# Fitting a minibinder to a DsrH-like protein

The surface covered by the binder ran from a largely hydrophobic helix to the neighbouring C-terminal strand of the target, a DsrH-like protein from Methanomicrobia, with charged side chains at its edges. The 79-residue minibinder met it mainly with two helices and nearby loops.

Target sequence: MKREEHDVFLLTKPPFSTRSELCLKLAARSGNARLYLAGDGVYHLLSGIQELPGCTVYACQEDLEARAIKGRRKITVPENFYAAFIEDLMEHCRQAYTF

Starting binder sequence: SMTEKELLEKLVRFYRKRIKQLASSPDADEQLPLAFRSLEEIIDHLYDAGKISEEQLEKGLEAVREMKSDVAEIRRRLQ

Predicted structure:
Amino acid sequence: MKREEHDVFLLTKPPFSTRSELCLKLAARSGNARLYLAGDGVYHLLSGIQELPGCTVYACQEDLEARAIKGRRKITVPENFYAAFIEDLMEHCRQAYTF
Amino acid sequence: SMTEKELLEKLVRFYRKRIKQLASSPDADEQLPLAFRSLEEIIDHLYDAGKISEEQLEKGLEAVREMKSDVAEIRRRLQ
Repeated sequence: MKREEHDVFLLTKPPFSTRSELCLKLAARSGNARLYLAGDGVYHLLSGIQELPGCTVYACQEDLEARAIKGRRKITVPENFYAAFIEDLMEHCRQAYTF
Repeated sequence: SMTEKELLEKLVRFYRKRIKQLASSPDADEQLPLAFRSLEEIIDHLYDAGKISEEQLEKGLEAVREMKSDVAEIRRRLQ
């Protein structure tokens, strides 16, 4: 049993794109997903991605601010988003996906 | 506080290890192209986001080329 491994997703595409739909399907099937939202991917907070069961959501502060997105309930906004993402890849990653 | 150089260096280190493991696995033909695509997409995104310089982008893509060459040699030896 591999404790503390997660599937790690970097999601950069906005809601309702083909890439985003695939990302959401894979994250929902993972059971233990960490979703890193950057770029237009932060718009998924408006569509409720943080409510997906088995998913922990991280968002880039710079991208939130650039898009005036203020709803941060149930999400983590790391001090250094890209460092947190790469550290997760190195230390805790079972599978890694980019969209 | 991870610097531009450290971000790219750690990313490349992770994928070099993963790609080496994949190269000898039974699903290498399917999984290797996906791993390389993922690495290239992350490097491109870091550059577009201003987190690595153009010089670091070039170094990252060179590392990908080196990994592809290394994998081809590993795969050839397994024949």

All structures and effects here were computed rather than measured, with each effect judged by a structure prediction model's score for the interface. Each round made one or more replacements in the parent, meaning the best design up to that point. Replacements always refer to binder residues.

## The central patch and its borders

Round 1 combined Y15F+I42W+H45T. In the parent, Y15 grazed target A96, I42 rested against target F85 and T98, and H45 lay on target T12 and Y82, hydrogen bonding to the latter. Computed binding went down sharply, and the model could not place the binder reliably. Crowding by tryptophan or loss of the histidine's hydrogen bond may have been responsible, but the effects could not be separated.

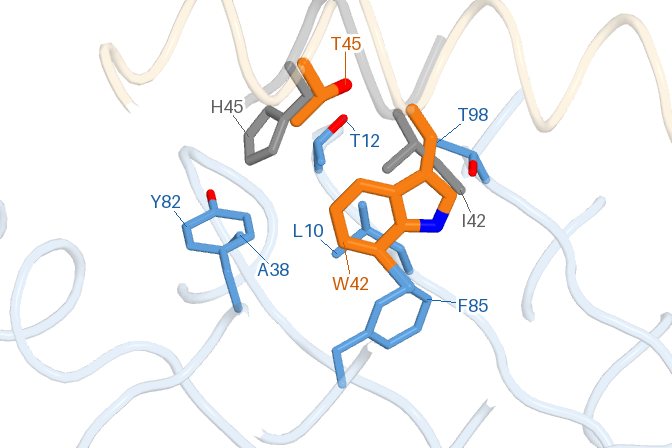
I42W and H45T near target T12, Y82, F85 and T98, with old side chains in gray, new ones in orange and target residues in blue. The close-ups each come from a single predicted structure, whose polar contacts are dashed; the text goes by what most predictions agree on, which may be fewer bonds.

Round 2 tried R18V on helix 1, where the arginine hydrogen bonded to the backbone of target R94. The variant was inferior by the score. Valine made no lasting contact, and binder F14 lost its packing against target C93. A short, nonpolar, beta-branched residue probably suited this polar border poorly.

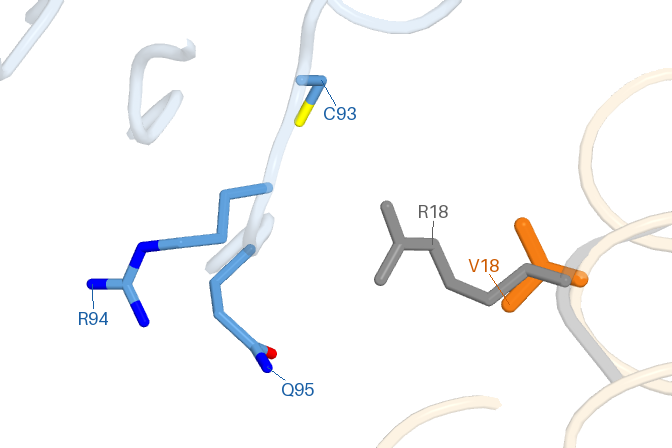
R18V beside target C93, R94 and Q95.

Round 3 made R13K+R37G+K51E. Binder R13 brushed target M90, R37 sat near the like charge of target R19, and K51 formed a salt bridge with target E62 while leaning on target Y82. The set was predicted to impair binding severely, and no dependable pose emerged. Glutamate could have repelled target E62, and glycine could have destabilized helix 2.

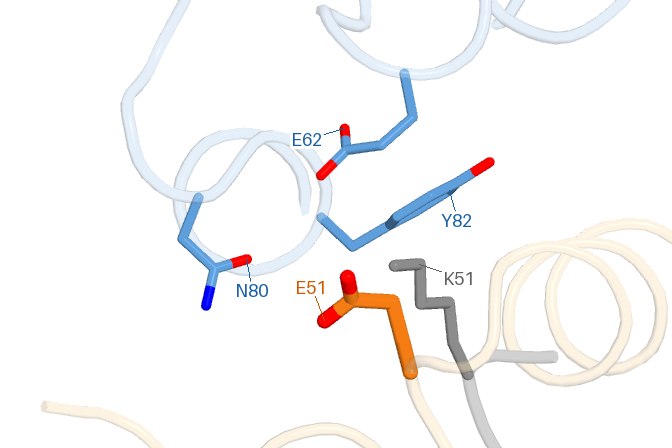
K51E with target E62, N80 and Y82.

Round 4 changed the same loop lysine alone, with K51R keeping a positive charge beside target E62 and Y82. Computed binding went down. Arginine still lay against the tyrosine but formed no salt bridge, suggesting that the reach and shape of lysine mattered along with its charge.

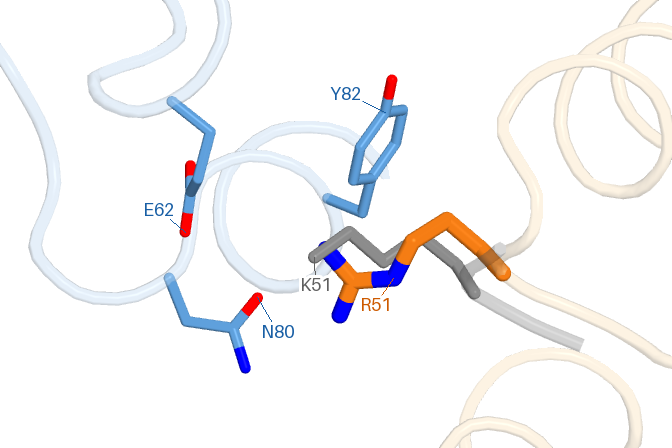
K51R with target E62, N80 and Y82.

Round 5 introduced L7W+F14N+L46F. Binder L7 had contacted target Y82, A83 and I86, F14 had covered target L89, M90 and C93, and L46 had met target Y82. The combination was inferior to the parent by the score. W7 traded target I86 for N80, N14 hydrogen bonded to the backbone of target L89, and F46 added target F85 and I86. Binder R18 lost its hydrogen bond. Giving up the ring at position 14 may have outweighed the gains, although it was not tested alone.

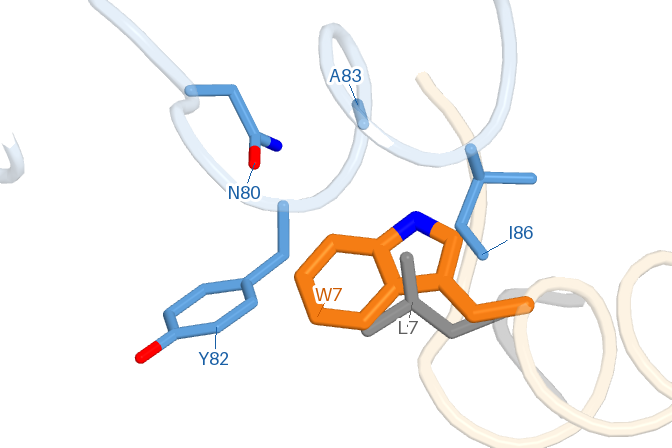
L7W among target N80, Y82, A83 and I86.

Round 6 applied K51Y to the lysine that paired with target E62 and touched target Y82. Computed binding fell steeply, leaving no trustworthy placement. Tyrosine cannot form a salt bridge, so this result, like the earlier ones at position 51, pointed to a need for that charge pair.

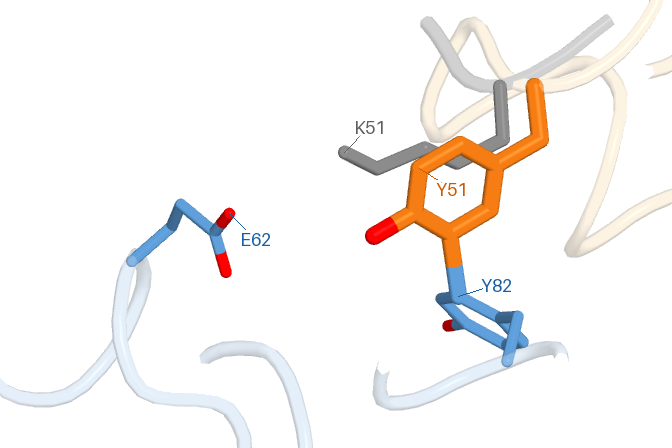
K51Y next to target E62 and Y82.

Round 7 brought R37E+E41N+I42Y to helix 2. Binder R37 had been near target R19, E41 had formed a salt bridge with that arginine, and I42 had contacted target F85 and T98. The trio was predicted to impair binding. E37 took over the salt bridge, N41 bonded to the backbone of target T98, and Y42 met target L10, Y82 and F85. Binder S38 switched its hydrogen bond to the backbone of target T98. These plausible contacts did not explain the decline.

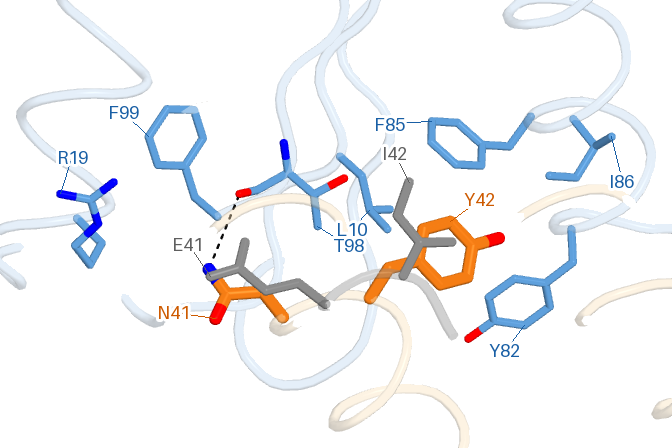
I42Y and E41N near target L10, R19, Y82, F85 and T98.

## Helix 1 and the target's hydrophobic face

Round 8, still working from the starting design, tested K10G, removing a lysine that lay against target M90. Computed binding went up, and K10G was carried forward. Glycine only skimmed target I86 and M90. Losing a long charged chain may have let the helix settle more comfortably against these nonpolar residues.

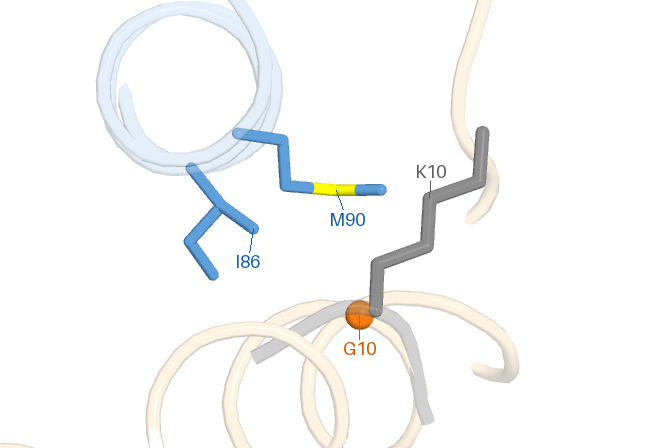
K10G opposite target I86 and M90.

Round 9 made L7K, at the leucine nestled among target Y82, A83 and I86. The variant was far inferior by the score. The binder adopted another pose, in which K7 just reached target A66. The original hydrophobic site probably could not accommodate a charge.

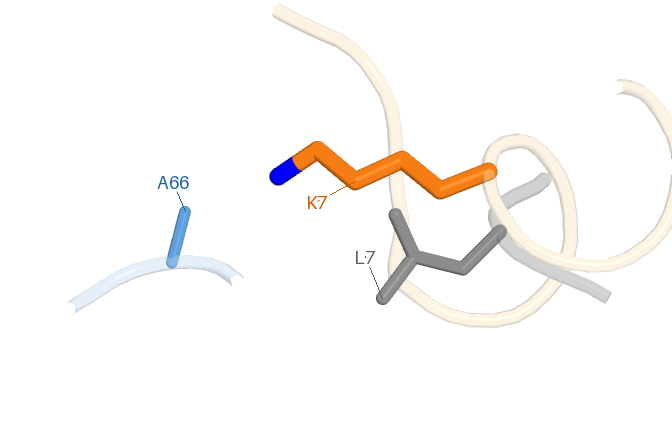
L7K near target A66, with the parent binder laid onto the variant's pose.

Round 10 tried L11W, where leucine lightly touched target I86 and L89. It was predicted to impair binding greatly. The binder was repositioned, with tryptophan against target P15, F16 and Y43. Despite its sparse contacts, position 11 apparently lacked room for a large ring in the original arrangement.

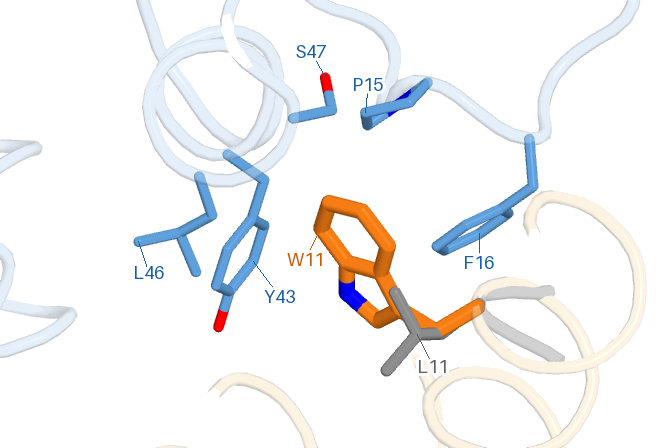
L11W near target P15, F16 and Y43, with the parent binder laid onto the variant's pose.

Round 11 tested Y15I, at a tyrosine in marginal contact with target A96 and T98. Computed binding dropped heavily, and the model found no convincing pose. Such faint contacts did not account for the loss, though the ring may have supported the binder's own helix packing.

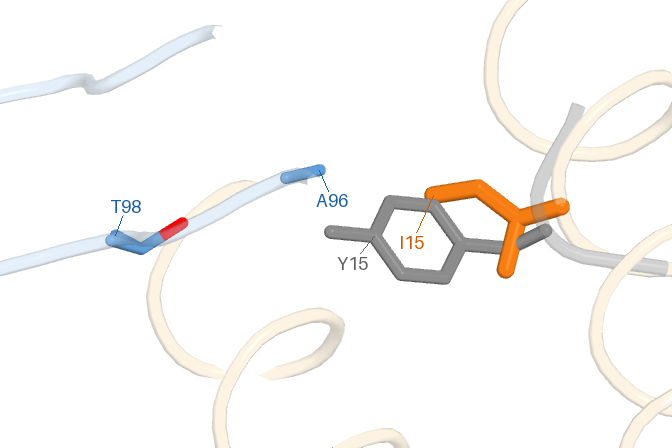
Y15I near target A96 and T98, with the variant laid onto the parent's pose.

Round 12 combined M2Y+E41Y+H45D. Binder M2 lay across target A83, I86 and E87, with a backbone hydrogen bond to the glutamate. E41 paired with target R19, and H45 engaged target T12 and Y82. The result was far inferior by the score and had no reliable placement. Putting aspartate in the histidine's packed site was one possible cause, but any of the three could have contributed.

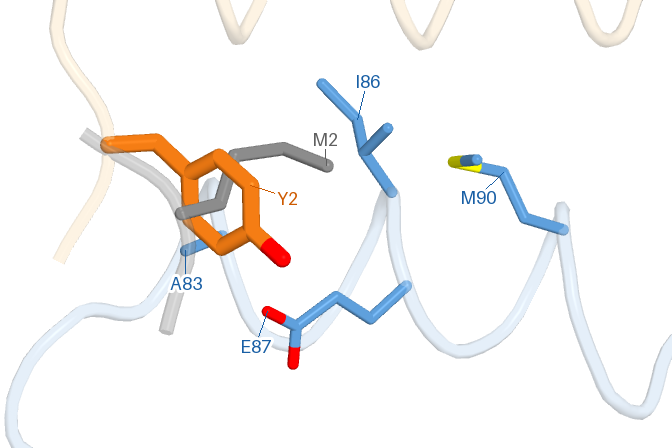
M2Y by target A83, I86 and E87, with the variant laid onto the parent's pose.

Round 13 made M2L+L7F+E41D. Binder M2 and L7 shared the patch around target A83 and I86, while E41 bridged to target R19. Computed binding went down by a wide margin, with no credible pose. Each replacement kept its broad chemical class, so side-chain shape or length was the likely problem.

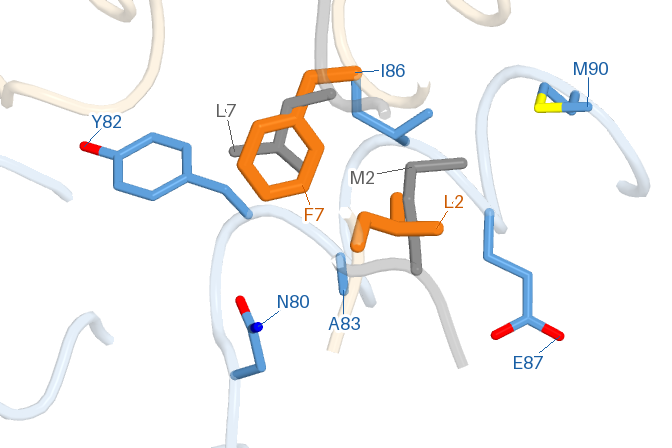
M2L and L7F facing target Y82, A83, I86 and E87.

Round 14 introduced L11N at the leucine bordering target I86 and L89. This was predicted to impair binding strongly. In the altered pose that resulted, asparagine touched and hydrogen bonded to target Y43. Taken with L11W, this suggested that position 11 needed both moderate size and hydrophobicity.

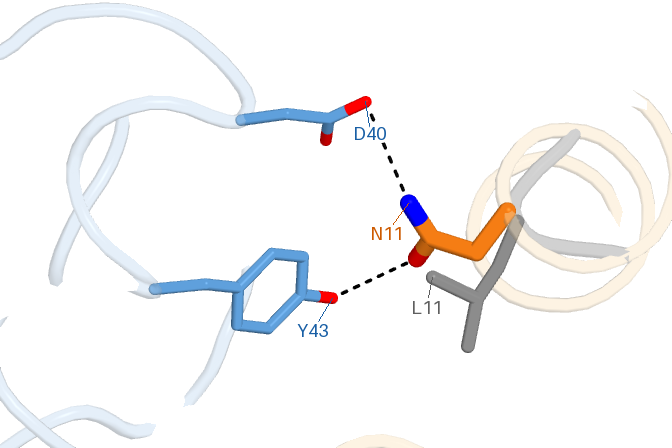
L11N near target D40 and Y43, with the parent binder laid onto the variant's pose.

## Around the target's C-terminal strand

Round 15 tried I42T, at the isoleucine seated on target F85 and T98. Computed binding rose substantially, and I42T joined K10G in the parent. Threonine stayed against target F85 and hydrogen bonded to target T98. Binder S38 gained packing with target Y97 and a bond to the backbone of target T98, while binder R37 came against target R19. A smaller branched residue with a hydroxyl probably let helix 2 sit closer to the strand, consistent with the poor showing of the sets containing tryptophan or tyrosine here.

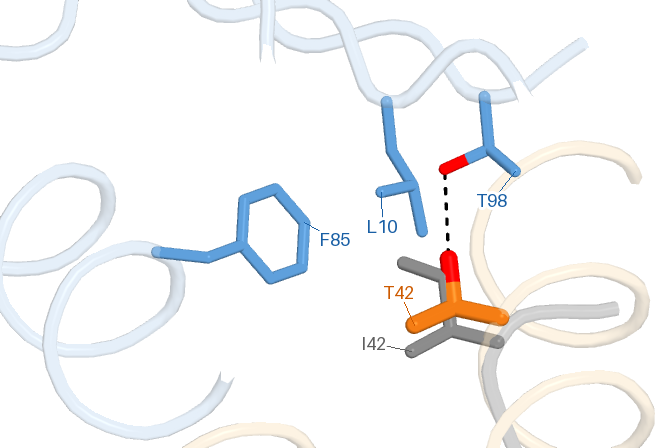
I42T with target L10, F85 and T98.

Round 16 tested R13K alone, at an arginine that had no persistent target contact in this parent. Computed binding was essentially unchanged, and the replacement was not kept. Lysine merely brushed target M90, as might be expected of a peripheral position. This hinted that the trouble in round 3 lay with the other replacements.

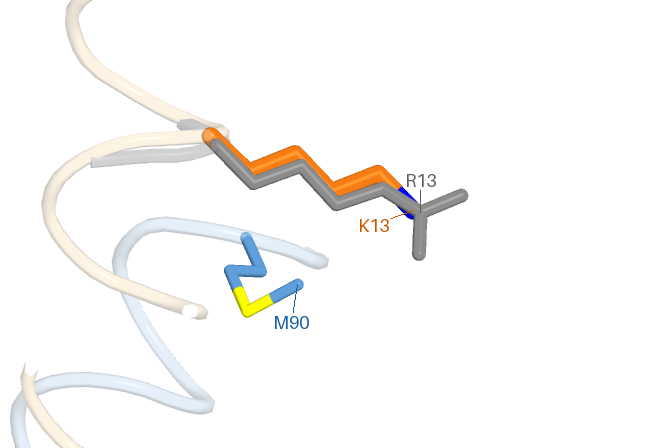
R13K beside target M90.

Round 17 combined R18N+L22I+L34I. Binder R18 bonded to the backbone of target R94, L22 had no consistent partner on the target, and L34 rested on target Y97. The set was superior by the score, and all three entered the parent. N18 grazed target R94 and Q95, I22 grazed target Q95, and I34 stayed on target Y97. Binder L11 packed against target I86 and binder S38 added a bond from its backbone to target T98, although binder L7 lost target A83. A small shift in seating may have helped, with no single replacement clearly responsible. The arginine's hydrogen bond evidently was dispensable in this setting.

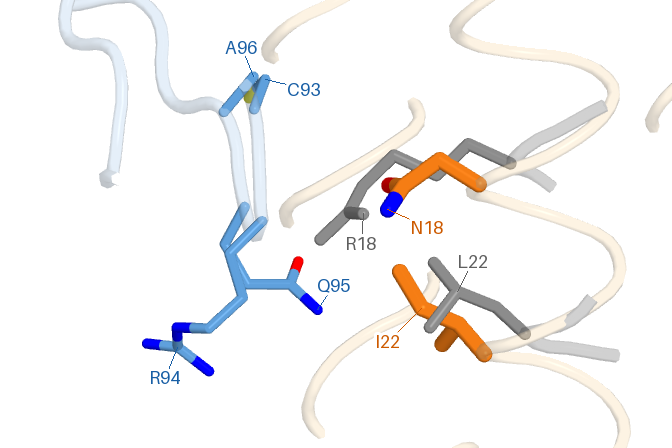
R18N and L22I along target C93, R94, Q95 and A96.

Round 18 made S38T, at a serine that fitted against target Y97 and T98 and hydrogen bonded with the latter. Computed binding went down sharply. Threonine kept the packing but lost the hydrogen bonding, and contacts shifted at binder F14, R37 and H45. Its extra methyl group likely prevented the close approach that those bonds required.

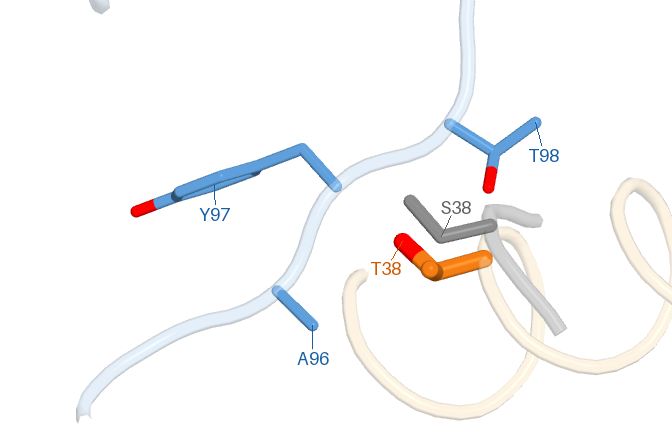
S38T against target A96, Y97 and T98.

Round 19 tested E41D alone, shortening the glutamate that paired with target R19 and lay on target T98. The variant was level with the parent by the score and was not adopted. Aspartate kept the packing, but the salt bridge disappeared, as did the bond from the backbone of binder S38. That charge pair therefore seemed to contribute little, and the loss in round 13 more likely involved M2L or L7F, although the parent differed then.

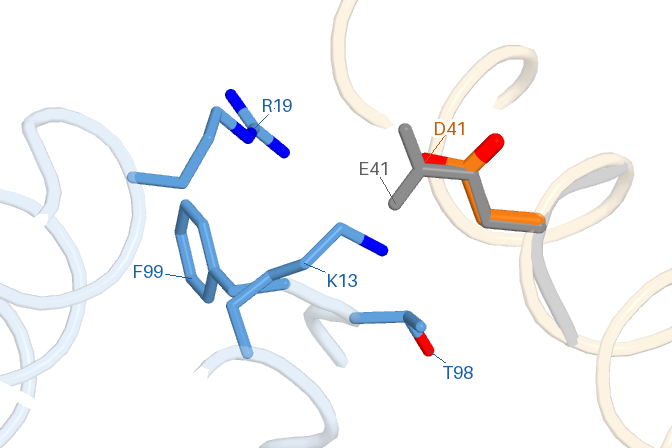
E41D among target K13, R19, T98 and F99.

## The whole interface

The best design carried K10G+R18N+L22I+L34I+I42T. It was far superior to the start by the score, and its interface was predicted with confidence.

Final binder sequence: SMTEKELLEGLVRFYRKNIKQIASSPDADEQLPIAFRSLEETIDHLYDAGKISEEQLEKGLEAVREMKSDVAEIRRRLQ

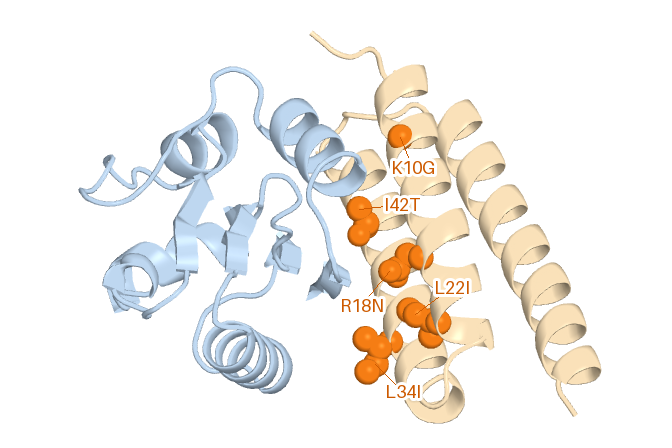
The final complex, with the target in pale blue, the binder in pale orange and side chains that differ from the start as orange spheres.

The predictions favored a binder that covered the target's helix from Y82 to L89 with hydrophobic side chains, supplied by binder M2, L7, L11, F14 and L46, and they preferred glycine to lysine at position 10. Against the strand, they favored small hydroxyl residues, with binder S38 and T42 hydrogen bonding to target T98, while an aliphatic residue at 34 covered target Y97. Binder H45 bonded to target Y82, and lysine at 51 was the only residue tried there that paired with target E62. Binder Y15 appeared worth keeping despite its light contact, whereas positions 13 and 41 tolerated conservative replacements.

The predictions argued against a charge at binder position 7, a bulky or polar residue at 11, valine at 18, branching at 38 and giving up the lysine at 51. Large aromatics at 42 also looked unfavorable, although they were tested only alongside other replacements.